Side-chain swaps in a minibinder against an archaeal guanylyltransferase

The target is a probable molybdenum cofactor guanylyltransferase from Archaea.

Target sequence: MIGAVLAGGRGRRFGGDKLLFRISGKPLLLYTIERLEQAEKIDEIVLVASKENAEKLRDFGHDVVVDELMIGPMGGIFTALSLGDAFVVAGDMPLLVPEFIDFIVERFEEAKKPACVPRWSNGYLEPLHAAYSSSFRDFLEERIKSRNYAINQAIRESDACYIEIEKLPEGWRESFFNVNTREDLRRLTPLRTRDNPDTLR

Starting binder sequence: MTEFEKYFEKMKEKFKNAKNPDDAITVYGIVELQMAKKNKHYRKGKVSEEDYKEYKSLFLEFVKFAEKVAKERAKQ

Predicted starting complex, target first:
Amino acid sequence: MIGAVLAGGRGRRFGGDKLLFRISGKPLLLYTIERLEQAEKIDEIVLVASKENAEKLRDFGHDVVVDELMIGPMGGIFTALSLGDAFVVAGDMPLLVPEFIDFIVERFEEAKKPACVPRWSNGYLEPLHAAYSSSFRDFLEERIKSRNYAINQAIRESDACYIEIEKLPEGWRESFFNVNTREDLRRLTPLRTRDNPDTLR
Amino acid sequence: MTEFEKYFEKMKEKFKNAKNPDDAITVYGIVELQMAKKNKHYRKGKVSEEDYKEYKSLFLEFVKFAEKVAKERAKQ
């Protein structure tokens, strides 16, 4: 399955390119990509960029597609699904749990529904940590034509499969952690530097 | 020159020309990420044994190159 990383945000609370902000020498986005690559069910990773940041993102050695709609998460998901079925994550999720990603993809493949989306017991959804079929793109297209950009409503109306989060291992919940502010960086454990090649053998 | 050789020559140049240690760390991390992807594809039968052996040999050469460059920088 394609892993699609939504990387088109402006990083308002960081005053610039949040995804390029370095944590222990590595860009935030690279932490997210590394965790996503560890999932066995993810075969290819694609970065969904804005026109503004697409050039900078090409340096990460992955394919880049441009979201030209700029209508929030729905536009990013719609753009990703032009390539086929995709697991969609936000670019600022450095603590993704590979086992959880694989679990969602497996449930998606079994259910054969337009989407497979984590859901909290209070009804909140995690649309930027979820699997979508290319058929869901057609469903979104109709909503885009009618200027209905509410992604959670689109999911609820689409006969989606849901993953009940509270029934899963508690340690998987860190997979939803987003870096929104510089304070959020304190939750990240510093990694050993990778500028020492001897530690990589 | 193969596509694998072209990739590793490009990454060697990026590593050698890094403006600071953090840029070198980022380049190295990207090369490791691509090696991990190549390994996953090989385990799934998407990459031939011959191609995987070539790729891994070039990766180990990159590791040795990066070590040499890092030692030279430590002397400056």

All structures and effects on binding here are computed rather than measured, so they may be mistaken.

Trial 1 makes the binder swap K40->P, and predicted affinity is much lower. In the binder's second helix, K40 forms a salt bridge with target E37 and hydrogen bonds to the backbone of target E37, A39 and I42. Proline can do neither and tends to break helices, which may explain why the variant has no reliable placement on the target. The starting design remains the running best.

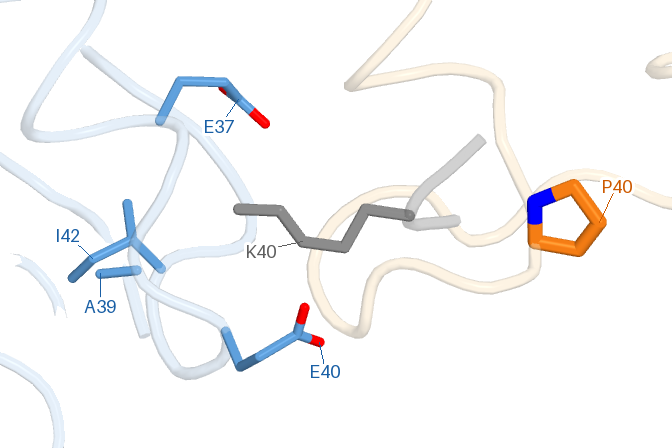
K40->P laid onto the earlier pose, with the old side chain gray, the new one orange, and target E37, A39, E40 and I42 blue. The close-ups each come from a single predicted structure, whose polar contacts are dashed; some don't hold up in repeat predictions, and the text doesn't count them.

Trial 2, E32->D + F62->Y, leaves predicted affinity about the same and is not kept. The shorter aspartate loses binder E32's salt bridge to target R194 and only grazes target L200, while binder position 62 makes no lasting contact with either ring. That bridge appears dispensable.

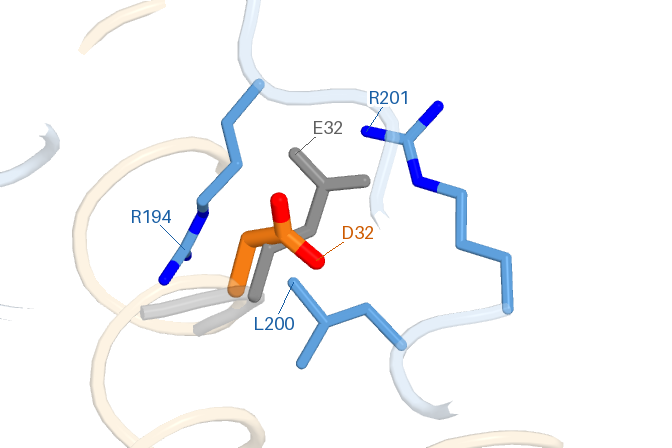
E32->D beside target R194, L200 and R201.

In trial 3, K46->R + E67->R is predicted to bind better and becomes the running best. The binder's loop residue 46 keeps its salt bridge to target D43. In the third helix, binder E67 lies close to the like-charged target D198, whereas R67 just brushes target P197, L200 and R201. Relief of that repulsion is a plausible reason, though neither swap is tested alone.

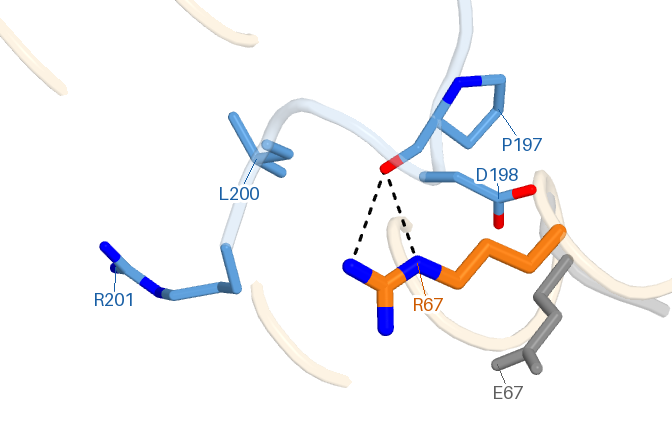
E67->R near target P197, D198, L200 and R201.

Trial 4 tries L33->Y, which is computed to be strongly unfavorable. Binder L33 nestles against L30, I33, E34 and E37 on a target helix, and with tyrosine no dependable bound arrangement emerges. The larger, stiffer side chain may fit poorly among its present neighbors. Leucine stays.

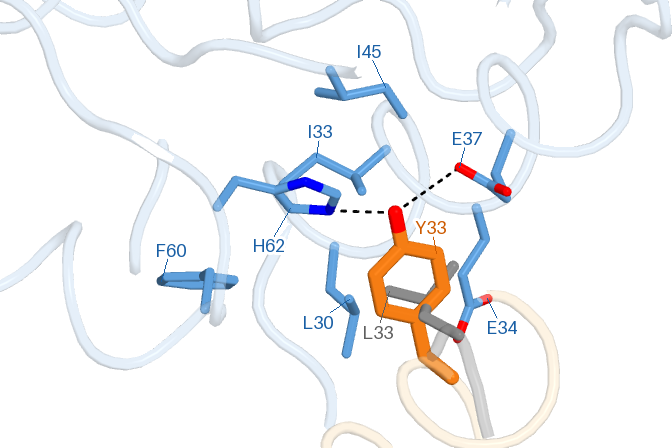
L33->Y among target L30, I33, E34, E37 and H62.

With K40->Y + A70->V in trial 5, the design is predicted to bind much worse, and both swaps are dropped. Binder A70 only skims target P197, so the likelier cost is losing the lysine's charged tip beside target E37 and the nearby backbone. The variant's position is too uncertain to confirm this.

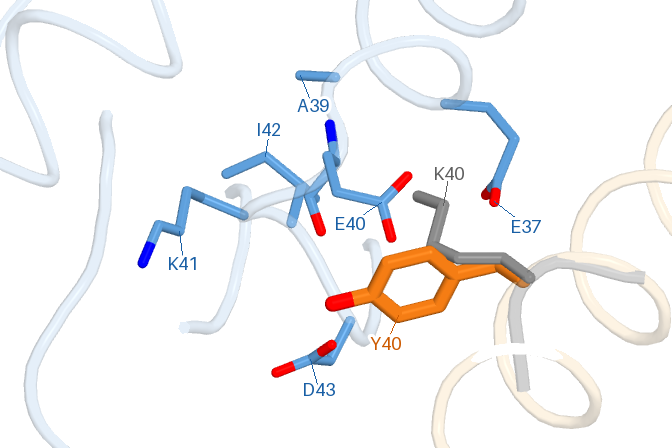
K40->Y laid onto the earlier pose, beside target E37, A39 and I42.

Trial 6 combines L33->F + A36->S + K37->R + F59->I, and predicted affinity falls far below the running best. The swaps alter binder L33's packing against the target helix and binder K37's salt bridge to target E44, while binder A36 and F59 have little or no contact to lose. Without a trustworthy complex, the damage cannot be traced to one swap. None is kept.

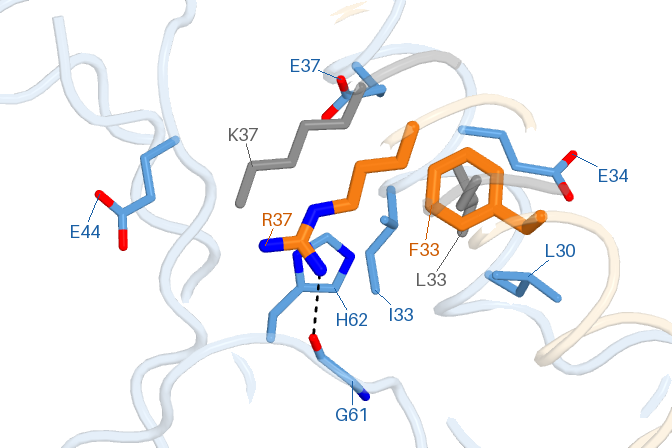
L33->F + K37->R with target L30, I33, E37, E44 and H62.

Trial 7, E32->M + K40->L, is computed to be highly unfavorable and is discarded. Binder E32 has no stable contact in the running best, but K40 still engages target E37 and the adjoining loop backbone. The variant finds no clear docking position. Leucine suits a helix well, so the missing charge and hydrogen bond donor are a likely common thread among the replacements for K40.

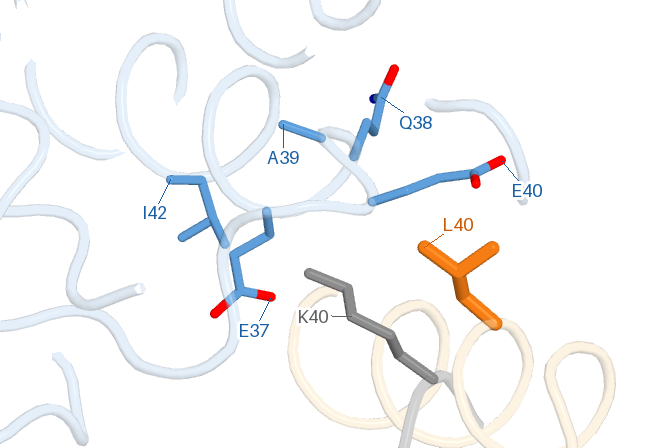
K40->L next to target E37, A39 and I42.

For trial 8, Y28->E + L33->F + K37->M + A70->G, predicted affinity is much lower, and the running best stands. The binder gives up the ring resting on target P197 and L200 and the charge paired with target E44. It also gains bulk at position 33 and a helix-loosening glycine. Any of these could matter, and the modelled complex is too unsure to separate them.

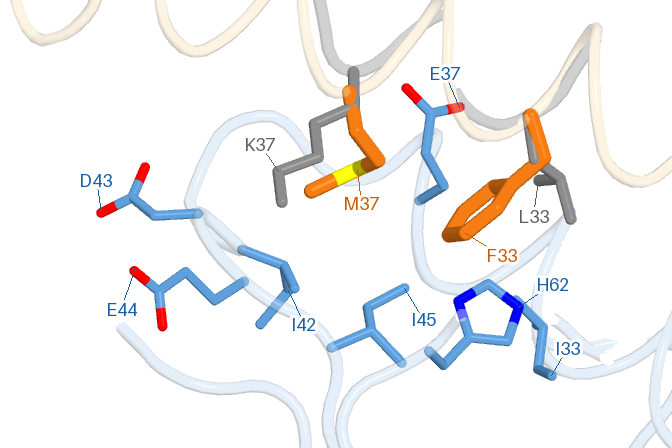
L33->F + K37->M near target I33, E37, E44 and H62.

Trial 9 brings Y7->F + G29->A + L33->Y + K37->R, which is predicted to bind better, and all are carried forward. Binder Y33 retains the leucine's packing partners and adds packing and a hydrogen bond with target H62. Binder R37 lies against target E37 and H62, its salt bridge moving from target E44 to E37. Binder F7 and A29 touch the target only lightly, while binder K10 and K14 gain contact with target D59.

The same tyrosine is strongly unfavorable alone in trial 4's prediction, so its effect depends on its company. R37, a helical turn away, may help seat the ring, although it does not rescue the phenylalanine variant of trial 6.

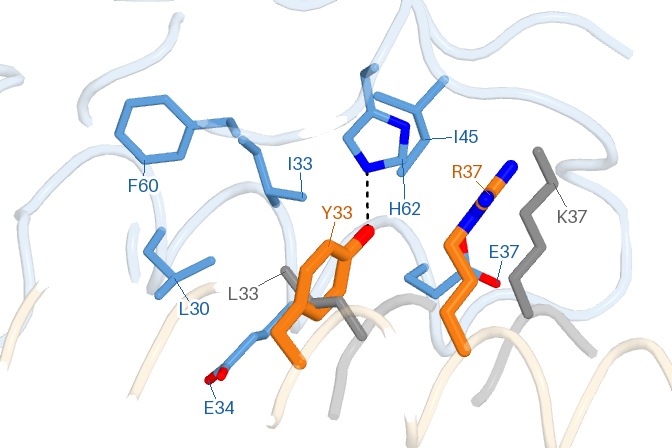
L33->Y + K37->R among target L30, I33, E34, E37 and H62.

In trial 10, I25->L + T26->H + A29->I + K40->H lowers predicted affinity and is set aside. The new binder residues 25, 26 and 29 press against the target loop from R22 to P27, and the binder shifts. Binder H40 hardly reaches target E37, losing the lysine's salt bridge and backbone hydrogen bond. Added bulk at one end of the helix and lost charge at the other may both contribute.

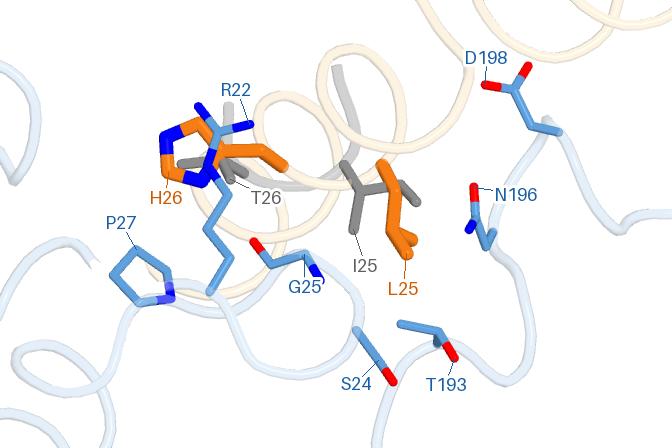
T26->H + I25->L beside target R22, S24, G25, P27 and N196.

Trial 11, F7->H + K44->R, is predicted to bind far worse, so neither swap stays. Binder R44 keeps its bonds to target E40 and even adds a salt bridge to target D43. However, binder H7 loses the phenylalanine's light touch on target D59 and G61, and binder K14 and Q34 lose contacts with the same patch. That disturbance may be responsible, but the contacts do not fully explain so large a drop.

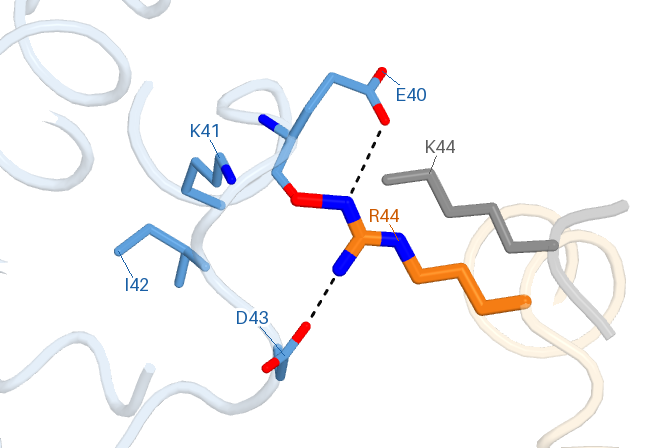
K44->R with target E40, K41, I42 and D43.

Trial 12 makes Y33->K + R37->P, and predicted affinity is far lower. Lysine removes the ring lying against target L30, I33 and H62, while proline removes the salt bridge to target E37 and probably distorts the binding helix. No convincing complex results, and the running best is unchanged.

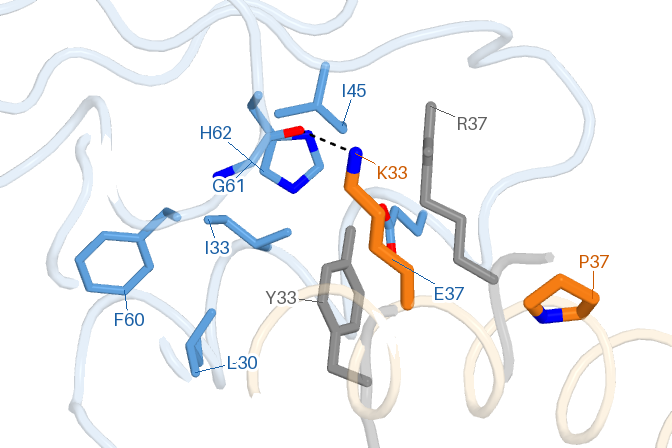
Y33->K + R37->P near target L30, I33, E37 and H62.

The swaps of trial 13, D22->G + Y33->H + K44->I + R46->Y, are computed to be very unfavorable and are not kept. Binder H33 still hydrogen bonds to target H62 but no longer leans on target E37, and binder G22 scarcely meets target R22. Binder I44 and Y46 forfeit the salt bridges to target E40 and D43. Uncharged side chains seem a poor match for that acidic loop, though the losses are spread along the interface.

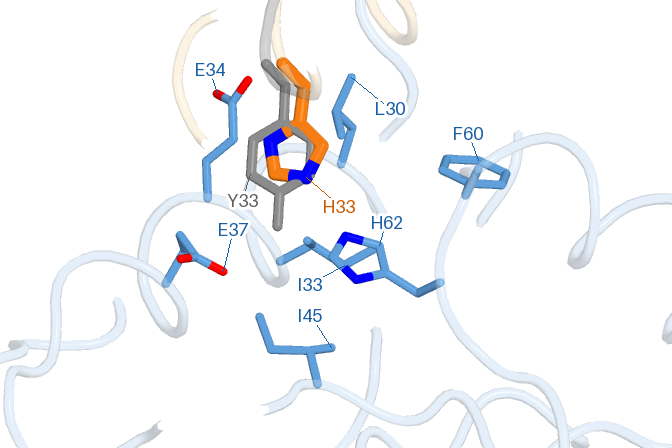
Y33->H among target L30, I33, E34, E37 and H62.

Trial 14, T2->S + K12->F + N20->S + R67->K, gives higher predicted affinity and becomes the running best. Binder positions 2, 12 and 67 have no persistent target contact before or after, and position 20 only brushes target R22. Binder K44 even loses its hydrogen bond to the backbone of target E40. The contacts do not explain this gain.

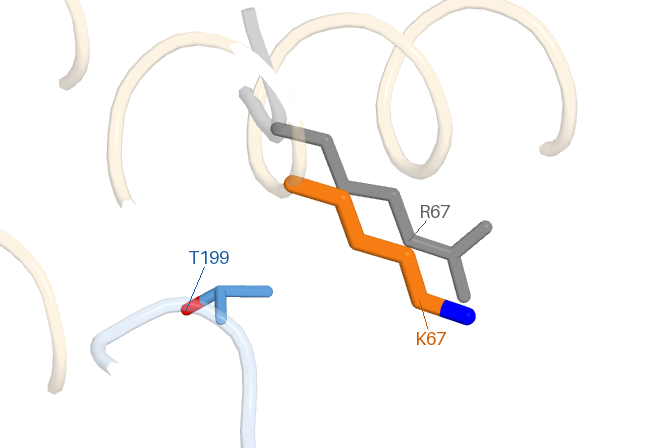
R67->K with target T199.

With K14->N + I30->M in trial 15, predicted affinity is essentially unchanged, and the pair is left behind. Binder M30 rests on target F60 as the isoleucine does, suggesting that either hydrophobic chain can serve. Binder N14 loses the salt bridge to target D59 and binder Q34 lets go of target G61, perhaps offset by new contacts from binder Y33, R37 and K40.

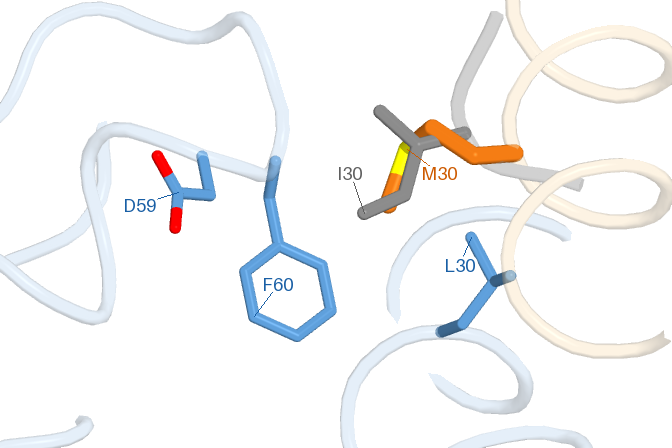
I30->M beside target L30, D59 and F60.

Trial 16 tests I25->L + Q34->R, which is predicted to bind much worse and is dropped. Binder Q34 hydrogen bonds to the backbone of target F60 and G61, whereas the longer arginine bonds to that of target D59. Binder residue 25 moves from target G25 and P197 to target R22. The whole binder shifts, and its K40 and H41 lose bonds to target E37, suggesting that a local misfit can cost contacts farther along the helix.

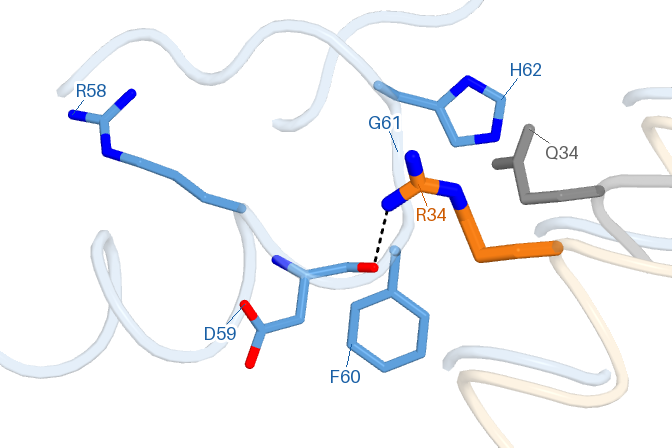
Q34->R near target D59, F60, G61 and H62.

Trial 17, Y28->R, is computed to be favorable and is kept. In the running best, binder Y28 has no consistent contact, while the arginine lies against target L200 and binder P21 gains packing with target R201. No new salt bridge appears, so the benefit may come from a long, flexible side chain settling against the target's C-terminal tail.

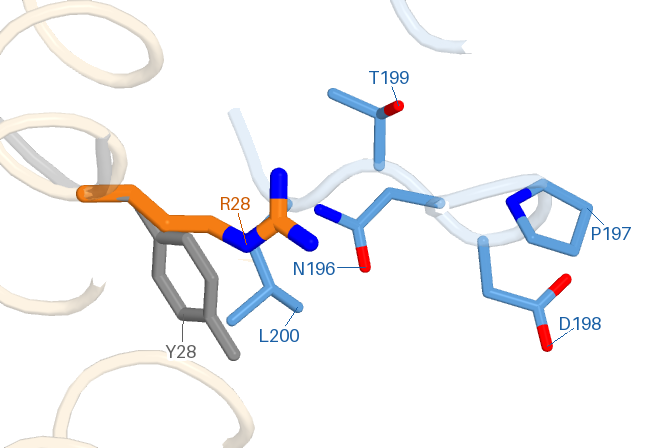
Y28->R beside target P197, D198, T199 and L200.

The design from trial 17 is the best overall, with much higher predicted affinity than the start. It carries T2->S + Y7->F + K12->F + N20->S + Y28->R + G29->A + L33->Y + K37->R + K46->R + E67->K.

Final binder sequence: MSEFEKFFEKMFEKFKNAKSPDDAITVRAIVEYQMARKNKHYRKGRVSEEDYKEYKSLFLEFVKFAKKVAKERAKQ

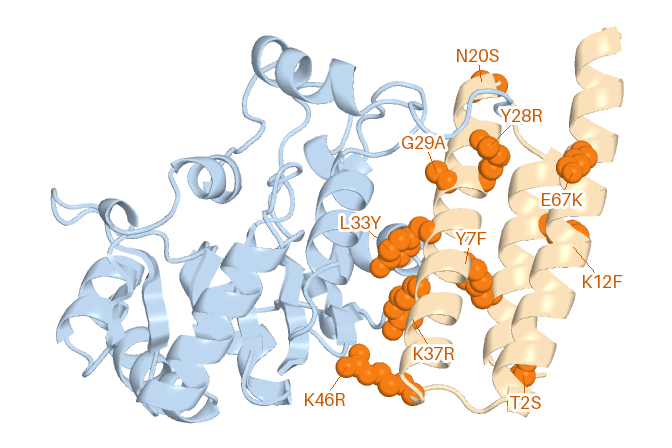
The final complex, with the target pale blue, the binder pale orange and side chains that differ from the start as orange spheres.

Against this target, the predictions favor an unbroken second helix with a hydrophobic middle and positive charge toward its far end. Binder position 30 suits isoleucine or methionine against target F60. Binder position 33 needs to cover target L30 and I33, with leucine or with a tyrosine that also bonds to target H62, though tyrosine is favored only in the company of binder F7, A29 and R37. Binder R37, K40 and R46 meet the acidic target residues E37, E44 and D43, and every variant lacking K40 is predicted to bind worse.

Around that center, the favored design places binder D23 and T26 against target R22 and its loop, binder Q34 against the backbone of target F60 and G61, and binder F7, K10 and K14 by target D59 and G61. Arginine at binder position 28, against target L200, is the only gain shown by a lone swap. The predictions argue against proline in the binding helix, uncharged residues facing the target's acidic patch and, more tentatively, an acid near target D198 or added bulk that shifts the binder.